# Side-chain replacements in an antibody Fv against vipericidin

The target is vipericidin from Anolis: MERCWVSLLLLGSVSANVFLRDTPPLSYNKAQVAVVKQFNIEATPPNLYRLVSADPVPKWNPTSSDFQSFPLKIKETVCHGDPEKIKVDKCAFKANGITQTCTAGYQYKGGNPPKAQTFILCKKVK

The starting Fv, with heavy (HC) and light (LC) chains each numbered sequentially, is: VH: QVQLVQSGAELKKPGASVKLSCKASGYTTTYYIMSWVKQATGQGLEWIGEINFRNGNAYYNEKFKGRATLTADKSTSTAYMELRSLRSEDSAVYFCARISSQLVLAIWGTGTTVTVSS VL: DIQMTQSPSSLSASVGDRVTITCKASDHVSILLAWYQQKPGQAPRLLISGVDYLETGVPSRFSGSGTGKDYTLTISSLQPEDFATYYCQQMYNDPYTFGGGTKVEIK

The two are predicted to dock like this:
């Protein structure tokens, strides 16, 4: 009974957050998408941010219990509104838009069900 | 602005149970994890566990596993912590706090005082 | 479990003093280290994320630093509103442990 109720609750939340559907372990590309979406959802910026660049991480290990950090850069787009409904990779960058330099990270925790932590901390570029 | 409003003080006898609530008010998203933290009188802070509102999964400090149960109700934006088989050392203020994208407890509830006395 | 050893446990200081609080982790915690301030009867307040990132609305006299297992919170010029208890916390591995706290009191 409780497990069925929990499953229904999970299905009820799926429409609100695209990166919630990705089960760990995450590929590097999925981790990048997840942390940028996490930034937009939490910061609620008037202009949504889109990935500009992320350095390659050739030794990315989706199942490592170590915290795997990576730098990335994001920039304001012309898109406004709900970050859960708007695909920012289709948004044009805003002319003179704010750029932010970020430390992002991913840590696989394992477990049943599998758990992972994502991290993003950004600073505006002046 | 999100605020975390916690239920009122509780007076309990040893062996009883308590169920505390933590309601998020203001605009909220479905993406967050709620942590629970204990602070006994004159003591430091102790992490109890966390629950993911998105999927209902809960994870516990082993010290509290078997006595604490974390649940969440997305329709009311309310997290709950039930603590069973209360002892005098469970007398404390219990906080809920929301984890941020920097993996820190960024928004804290007001706290609920639980007193366990015979 | 990762133990967070905070020192000193208390200190007395005057307005204008430079205050340094240290937190030592028993294992590597990367950048997953935070600092909180707590005044009596209140919930903790987040000051610093990611070792050294000052949260919005926190005065610039607060700063964080650290590498490896050793982390420091510094208040460059203590103000009357800074008399409180300070805690570090690691979020690297559960249980997500706090330091024992440092009470900063008026001399």
């Amino acid at each position: 009974m409780e497990r069925c109720w929990v499953s229904l609750l999970l299905l009820g939340s799926v429409s609100a957050n695209v990166f919630l559907r990705d089960t760990p372990p995450l590929s590097y590309n999925k981790a990048q998408v997840a942390v940028v979406k996490q930034f937009n959802i939490e910061a609620t910026p008037p202009n949504l941010y889109r990935l500009v660049s992320a350095d390659p991480v050739p030794k990315w290990n989706p199942t490592s219990s170590d915290f795997q950090s990576f730098p990335l850069k994001i920039k304001e787009t012309v898109c406004h509104g709900d970050p859960e409904k708007i695909k920012v990779d289709k948004c044009a960058f805003k002319a003179n838009g704010i750029t932010q330099t970020c430390t992002a990270g991913y840590q696989y925790k394992g477990g049943n069900p599998p758990k992972a932590q994502t991290f993003i901390l950004c600073k505006k570029v002046k | 602005q999100v605020q975390l409003v916690q239920s009122g003080a509780e007076l309990k006898k040893p062996g009883a149970s308590v169920k505390l609530s933590c309601k998020a008010s203001g605009y909220t998203t479905t993406y967050y994890i709620m942590s629970w933290v204990k602070q006994a009188t004159g003591q430091g802070l102790e992490w109890i566990g966390e629950i993911n509102f998105r999927n209902g999964n809960a994870y516990y400090n082993e010290k509290f596993k078997g006595r604490a149960t974390l649940t969440a109700d997305k329709s009311t934006s309310t997290a709950y912590m039930e603590l069973r088989s209360l002892r005098s050392e469970d007398s404390a203020v219990y906080f809920c706090a929301r984890i941020s994208s920097q993996l820190v407890l960024a928004i804290w509830g007001t706290g609920t005082t639980v007193t366990v006395s015979s | 479990d990762i133990q967070m050893t905070q020192s000193p446990s208390s200190l007395s200081a005057s307005v204008g003093d430079r205050v340094t609080i240290t937190c030592k982790a028993s294992d590597h915690v990367s950048i997953l280290l935070a600092w909180y301030q707590q005044k009596p009867g209140q919930a903790p307040r987040l000051l610093i994320s990611g070792v050294d990132y000052l949260e919005t609305g926190v005065p610039s006299r607060f700063s964080g630093s650290g590498t490896g297992k050793d982390y420091t919170l510094t208040i460059s010029s203590l103000q009357p509103e800074d008399f409180a208890t300070y805690y570090c916390q690691q979020m690297y591995n559960d249980p997500y442990t706090f330091g024992g706290g440092t009470k900063v009191e008026i001399k």

All structures and binding effects here are computed estimates that still await experimental testing.

## HC Y31L and LC Y92W

Combining HC Y31L with LC Y92W ranks far worse than the starting design, which remains the baseline. HC Y31 rests against target N17, whereas leucine finds no steady partner. The LC tryptophan keeps the tyrosine's contacts and adds packing against target D66 and Q107, but the pose shifts and HC E50 loses its salt bridge to target K115. Either replacement could be responsible.

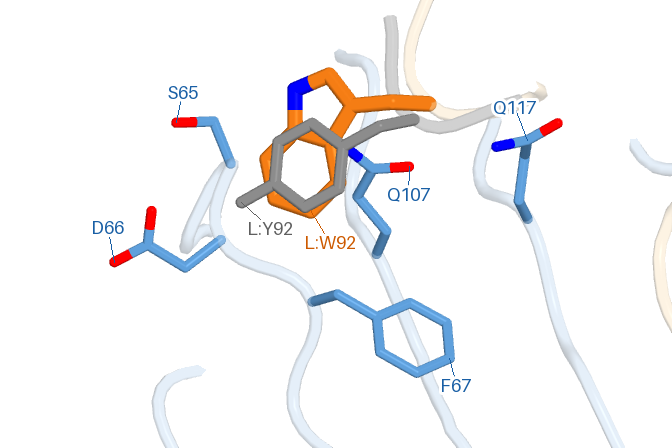
LC Y92W is shown with the old side chain gray, the new one orange, and target residues including D66, F67 and Q107 blue. In every panel, a dashed line is a polar contact in that particular model; a bond that most other predictions lack is treated as absent in the text.

## HC S101G and LC Y53R

Together, HC S101G and LC Y53R are expected to reduce affinity. Glycine preserves the CDR-H3 backbone hydrogen bonds to target E42 and I120, but lacks serine's side-chain bond to E42 and its packing against target Q38. In CDR-L2, arginine still touches target L121 but no longer K123, a like charge. Both losses may contribute.

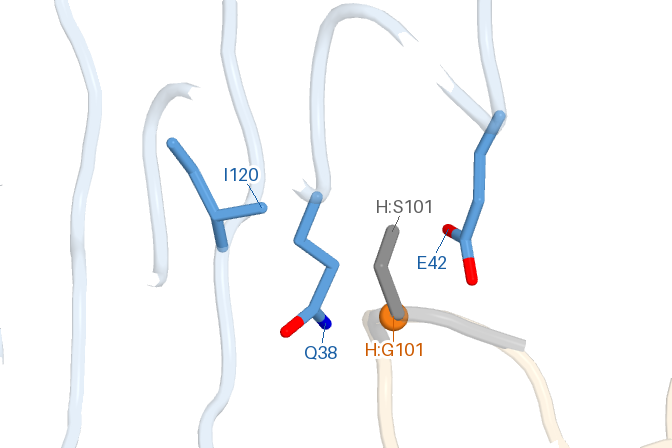
HC S101G appears with target Q38, E42 and I120.

## HC N57Q

The HC N57Q candidate ranks about level with the baseline and is not adopted. Although the pose shifts, either amide lies against target P113, suggesting that this CDR-H2 position tolerates an extra methylene.

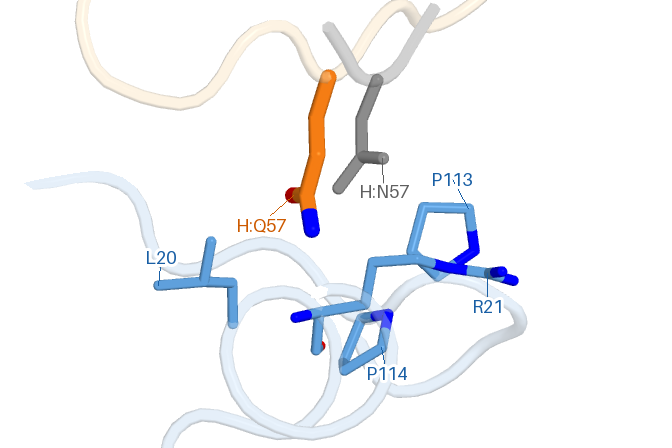
HC N57Q is drawn with target L20, R21, P113 and P114.

## LC L32M

With LC L32M, the design ranks worse. This CDR-L1 leucine touches both F67 in a target loop and F119 in a target strand, while methionine touches only F67. LC Y92 also loses its packing against that ring. Leucine's branched shape probably fits the two phenylalanines better than a flexible, unbranched chain does.

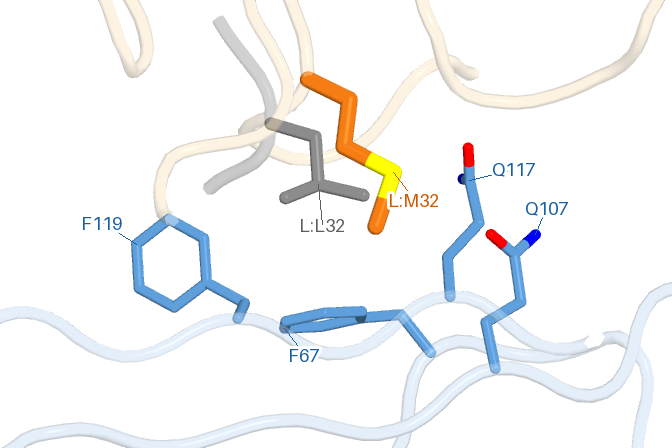
LC L32M is shown beside target F67 and F119.

## LC L32T and LC Y96P

Pairing LC L32T with LC Y96P is expected to reduce affinity. The shorter threonine loses target F67 and F119, and proline cannot supply the hydrogen bonds that tyrosine makes from CDR-L3 to target K115 and Q117. In the shifted pose neither new residue has a steady contact, so the cost may be shared.

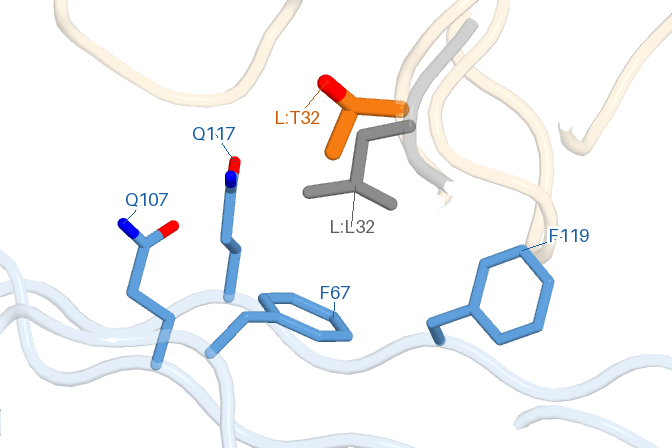
LC L32T appears with target F67, Q107, Q117 and F119.

## LC D94E

LC D94E leaves predicted affinity essentially unchanged, and the baseline keeps aspartate. Both acids form a salt bridge from CDR-L3 to target K115, so the exact side-chain length seems to matter little.

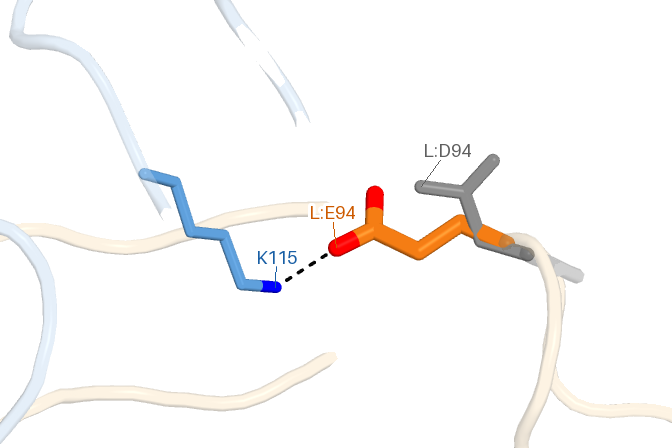
LC D94E is drawn with target K115.

## HC L103G

The single replacement HC L103G ranks far worse. Leucine in CDR-H3 lies against target strand residues Q117 and F119, and glycine has no side chain to cover them. The pose shifts, separating LC L32 from target F119 and breaking the LC M91 backbone bond to target Q117. The leucine therefore appears both to supply packing and to support neighboring contacts.

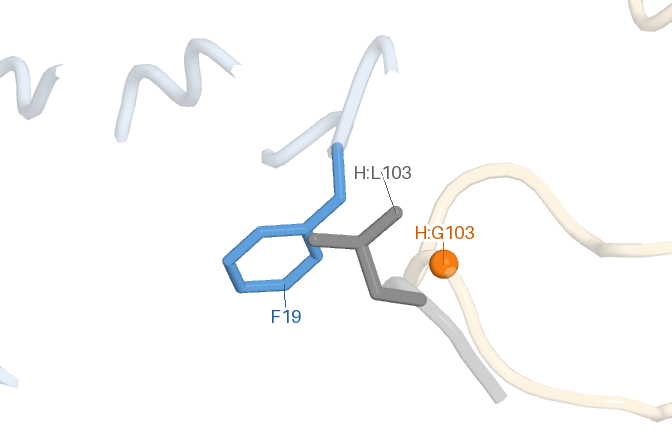
HC L103G is shown with target F19, with the old binder laid onto the new pose.

## LC Y96R

LC Y96R is expected to enhance affinity, and this candidate becomes the baseline. Arginine keeps the hydrogen bond to target Q117, but places a positive charge near target K115, with which tyrosine formed a hydrogen bond. The pose shifts, and other contacts disappear, including the bond from LC N93 to target K109. These contacts do not explain the improvement.

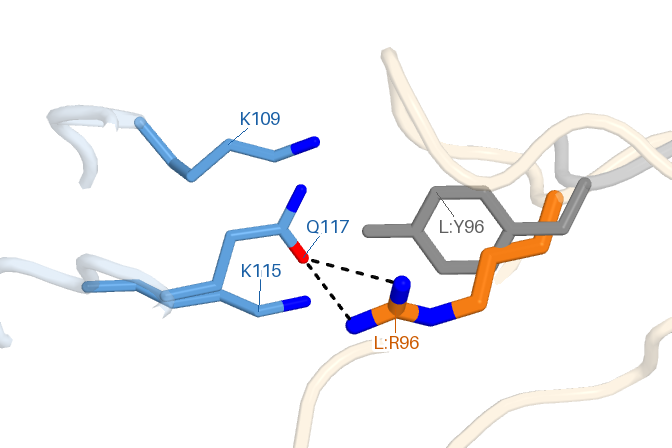
LC Y96R appears with target K109, K115 and Q117.

## LC L32H and LC D94N

The candidate carrying LC L32H and LC D94N ranks far worse than the new baseline. It yields no reliable pose, so only the old contacts offer clues. Histidine brings polarity where leucine meets target F67 and F119, and asparagine removes the charge that pairs with target K109 and K115 in the baseline. Either could plausibly disrupt the interface.

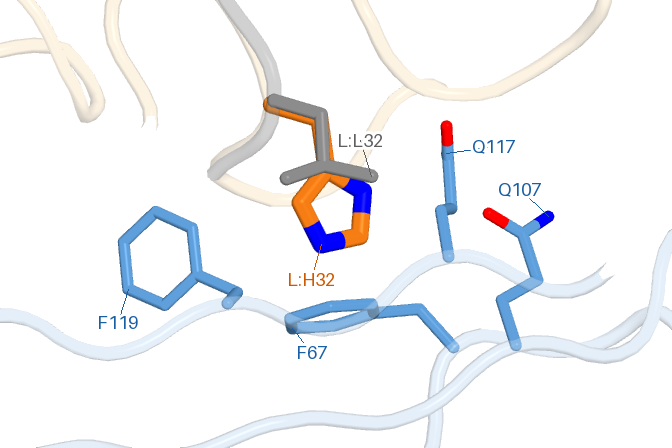
LC L32H is laid onto the earlier design's pose, beside target F67 and F119.

## HC N57D and HC Y59W

Reduced affinity is expected when HC N57D accompanies HC Y59W. Aspartate exchanges packing against target P113 for a salt bridge to target K115, while tryptophan lies against target R21 instead of tyrosine's partner, K115. The pose shifts as well. The new salt bridge is evidently not enough to make this CDR-H2 pair favorable, though the separate effects are unknown.

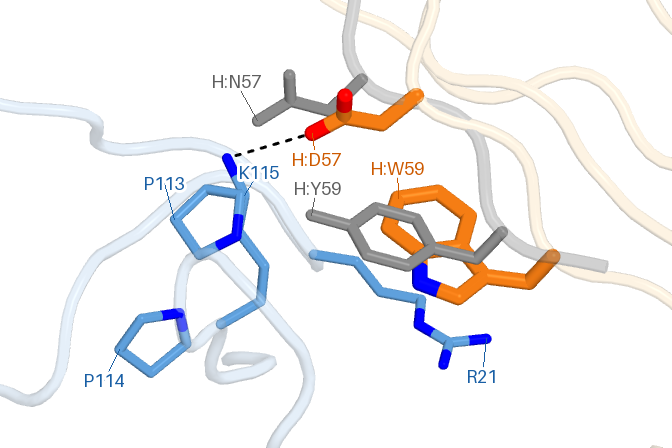
HC Y59W and HC N57D are drawn with target R21, P113, P114 and K115.

## HC Y32F and HC S100Q

Introducing HC Y32F with HC S100Q gives a design that ranks far worse. In the baseline, HC Y32 has no steady target contact and HC S100 only grazes target Q38 and E42. The candidate cannot be placed with confidence, and these sparse contacts do not explain why. Glutamine might crowd the target helix, or the missing tyrosine hydroxyl might alter the antibody's loops.

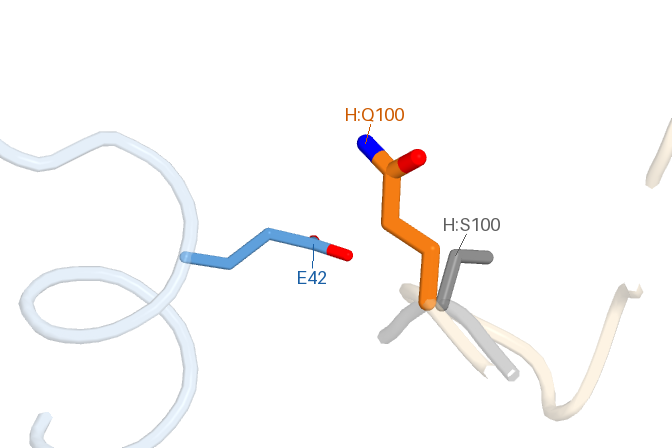
HC S100Q is superimposed on the earlier design's pose, with target E42.

## LC Y92T and LC R96N

LC Y92T with LC R96N is expected to reduce affinity sharply. Threonine retains the backbone bonds to target Q107 and K109, but gives up tyrosine's packing against target F67 and Q107 and its hydrogen bond to the F67 backbone. Asparagine loses arginine's bond to target Q117. Both CDR-L3 side chains may be too short, although their effects cannot be separated.

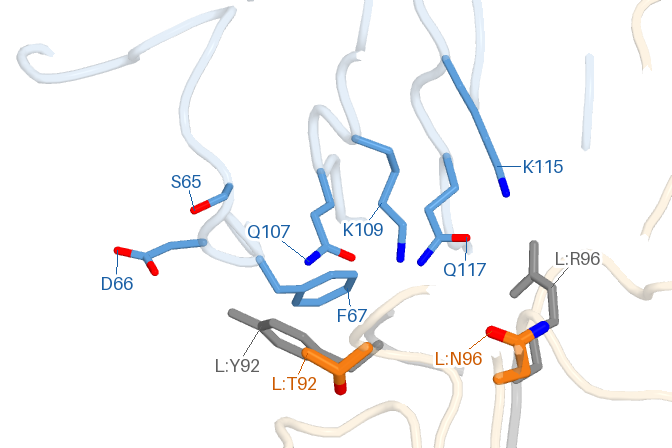
LC Y92T and LC R96N appear with target residues including F67, Q107, K109 and Q117.

## LC Y53E

On its own, LC Y53E ranks far worse. Tyrosine lies against target L121 and K123, whereas glutamate forms a salt bridge with K123, loses L121, and binds in a different modelled pose. Charge pairing appears to be a poor substitute for a ring covering this strand, perhaps because charged groups are costly to withdraw from water.

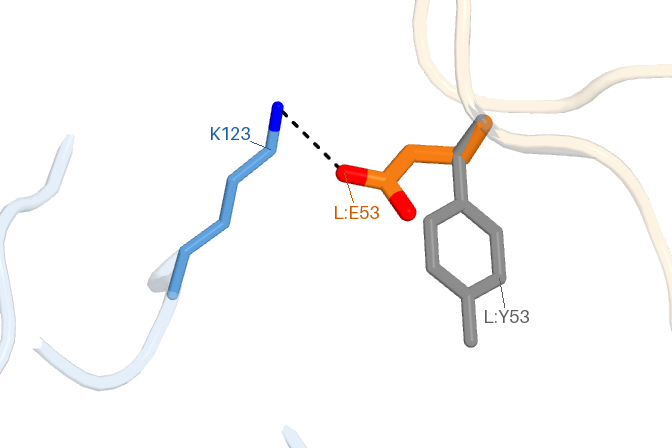
LC Y53E is shown with target K123, with the old binder laid onto the new pose.

## HC I33N and LC Y53H

The combination of HC I33N and LC Y53H ranks better, and both join LC Y96R in the baseline. Histidine keeps a ring against target L121 while releasing K123. HC I33 has no steady contact, and asparagine only brushes target R21 and D22.

The pose shifts, however: HC E50 switches its salt bridge from target K115 to R21, and HC N52 gains a hydrogen bond to target D22. HC R54 also loses its closeness to the like-charged target K37. This rearrangement may account for the gain, but neither replacement can be credited alone.

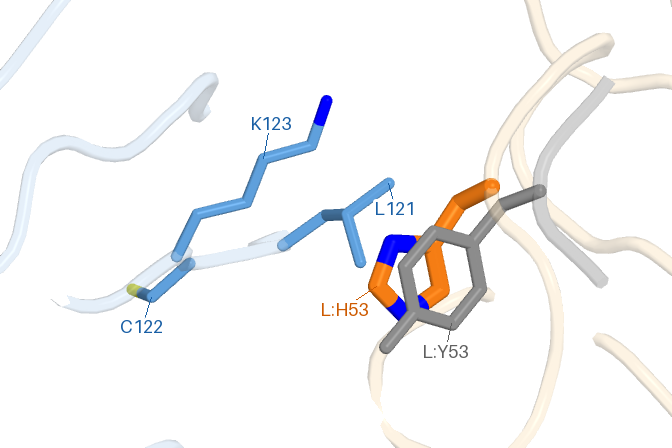
LC Y53H is drawn with target L121, C122 and K123.

## LC L32T and LC G50L

Adding LC L32T and LC G50L is expected to reduce affinity greatly, so neither is kept. Here threonine retains contact with target F67 and F119, and the new leucine presses against target F119 and L121, which glycine hardly reaches. Yet HC Q102 loses target F119, LC I31 loses target F67, and LC Y92 loses its bond to the F67 backbone. Added bulk, a smaller residue at LC 32, or both may disturb the surrounding fit.

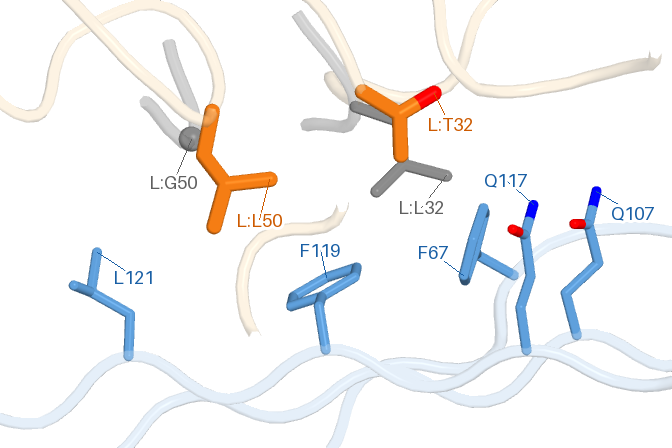
LC L32T and LC G50L appear with target residues including F67, F119 and L121.

## The resulting design and what the predictions favor

The best design carries HC I33N, LC Y53H and LC Y96R, and ranks far better than the start, with a confidently predicted interface.

Its sequence is: VH: QVQLVQSGAELKKPGASVKLSCKASGYTTTYYNMSWVKQATGQGLEWIGEINFRNGNAYYNEKFKGRATLTADKSTSTAYMELRSLRSEDSAVYFCARISSQLVLAIWGTGTTVTVSS VL: DIQMTQSPSSLSASVGDRVTITCKASDHVSILLAWYQQKPGQAPRLLISGVDHLETGVPSRFSGSGTGKDYTLTISSLQPEDFATYYCQQMYNDPRTFGGGTKVEIK

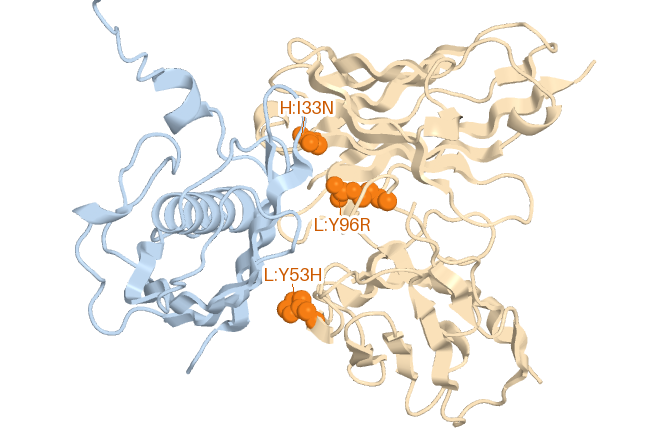
The final complex shows the target in pale blue, the binder in pale orange, and side chains that differ from the start as orange spheres.

The predictions favor well-fitted nonpolar side chains around target F67 and the strand containing Q117 and F119. Single replacements support leucine at LC 32 and HC 103, the latter finally resting against target L20 and Q117. A ring at LC 53 appears to suit target L121, and arginine is preferred at LC 96, where it bonds to target Q117 despite nearby positive charge.

Paired replacements give weaker support for tyrosine at LC 92, against target F67, and serine at HC 101, bonding to target E42 and I120. In the best model, the acids HC E50 and LC D94 pair with target R21, while HC N52 and HC Y59 hydrogen-bond to target D22.

The predictions disfavor removing the HC 103 side chain, exchanging LC L32 for methionine, placing glutamate at LC 53, and shortening LC 92 and LC 96 together. Extra bulk or a new salt bridge is best judged by what happens to the surrounding contacts as well as by the contact it adds.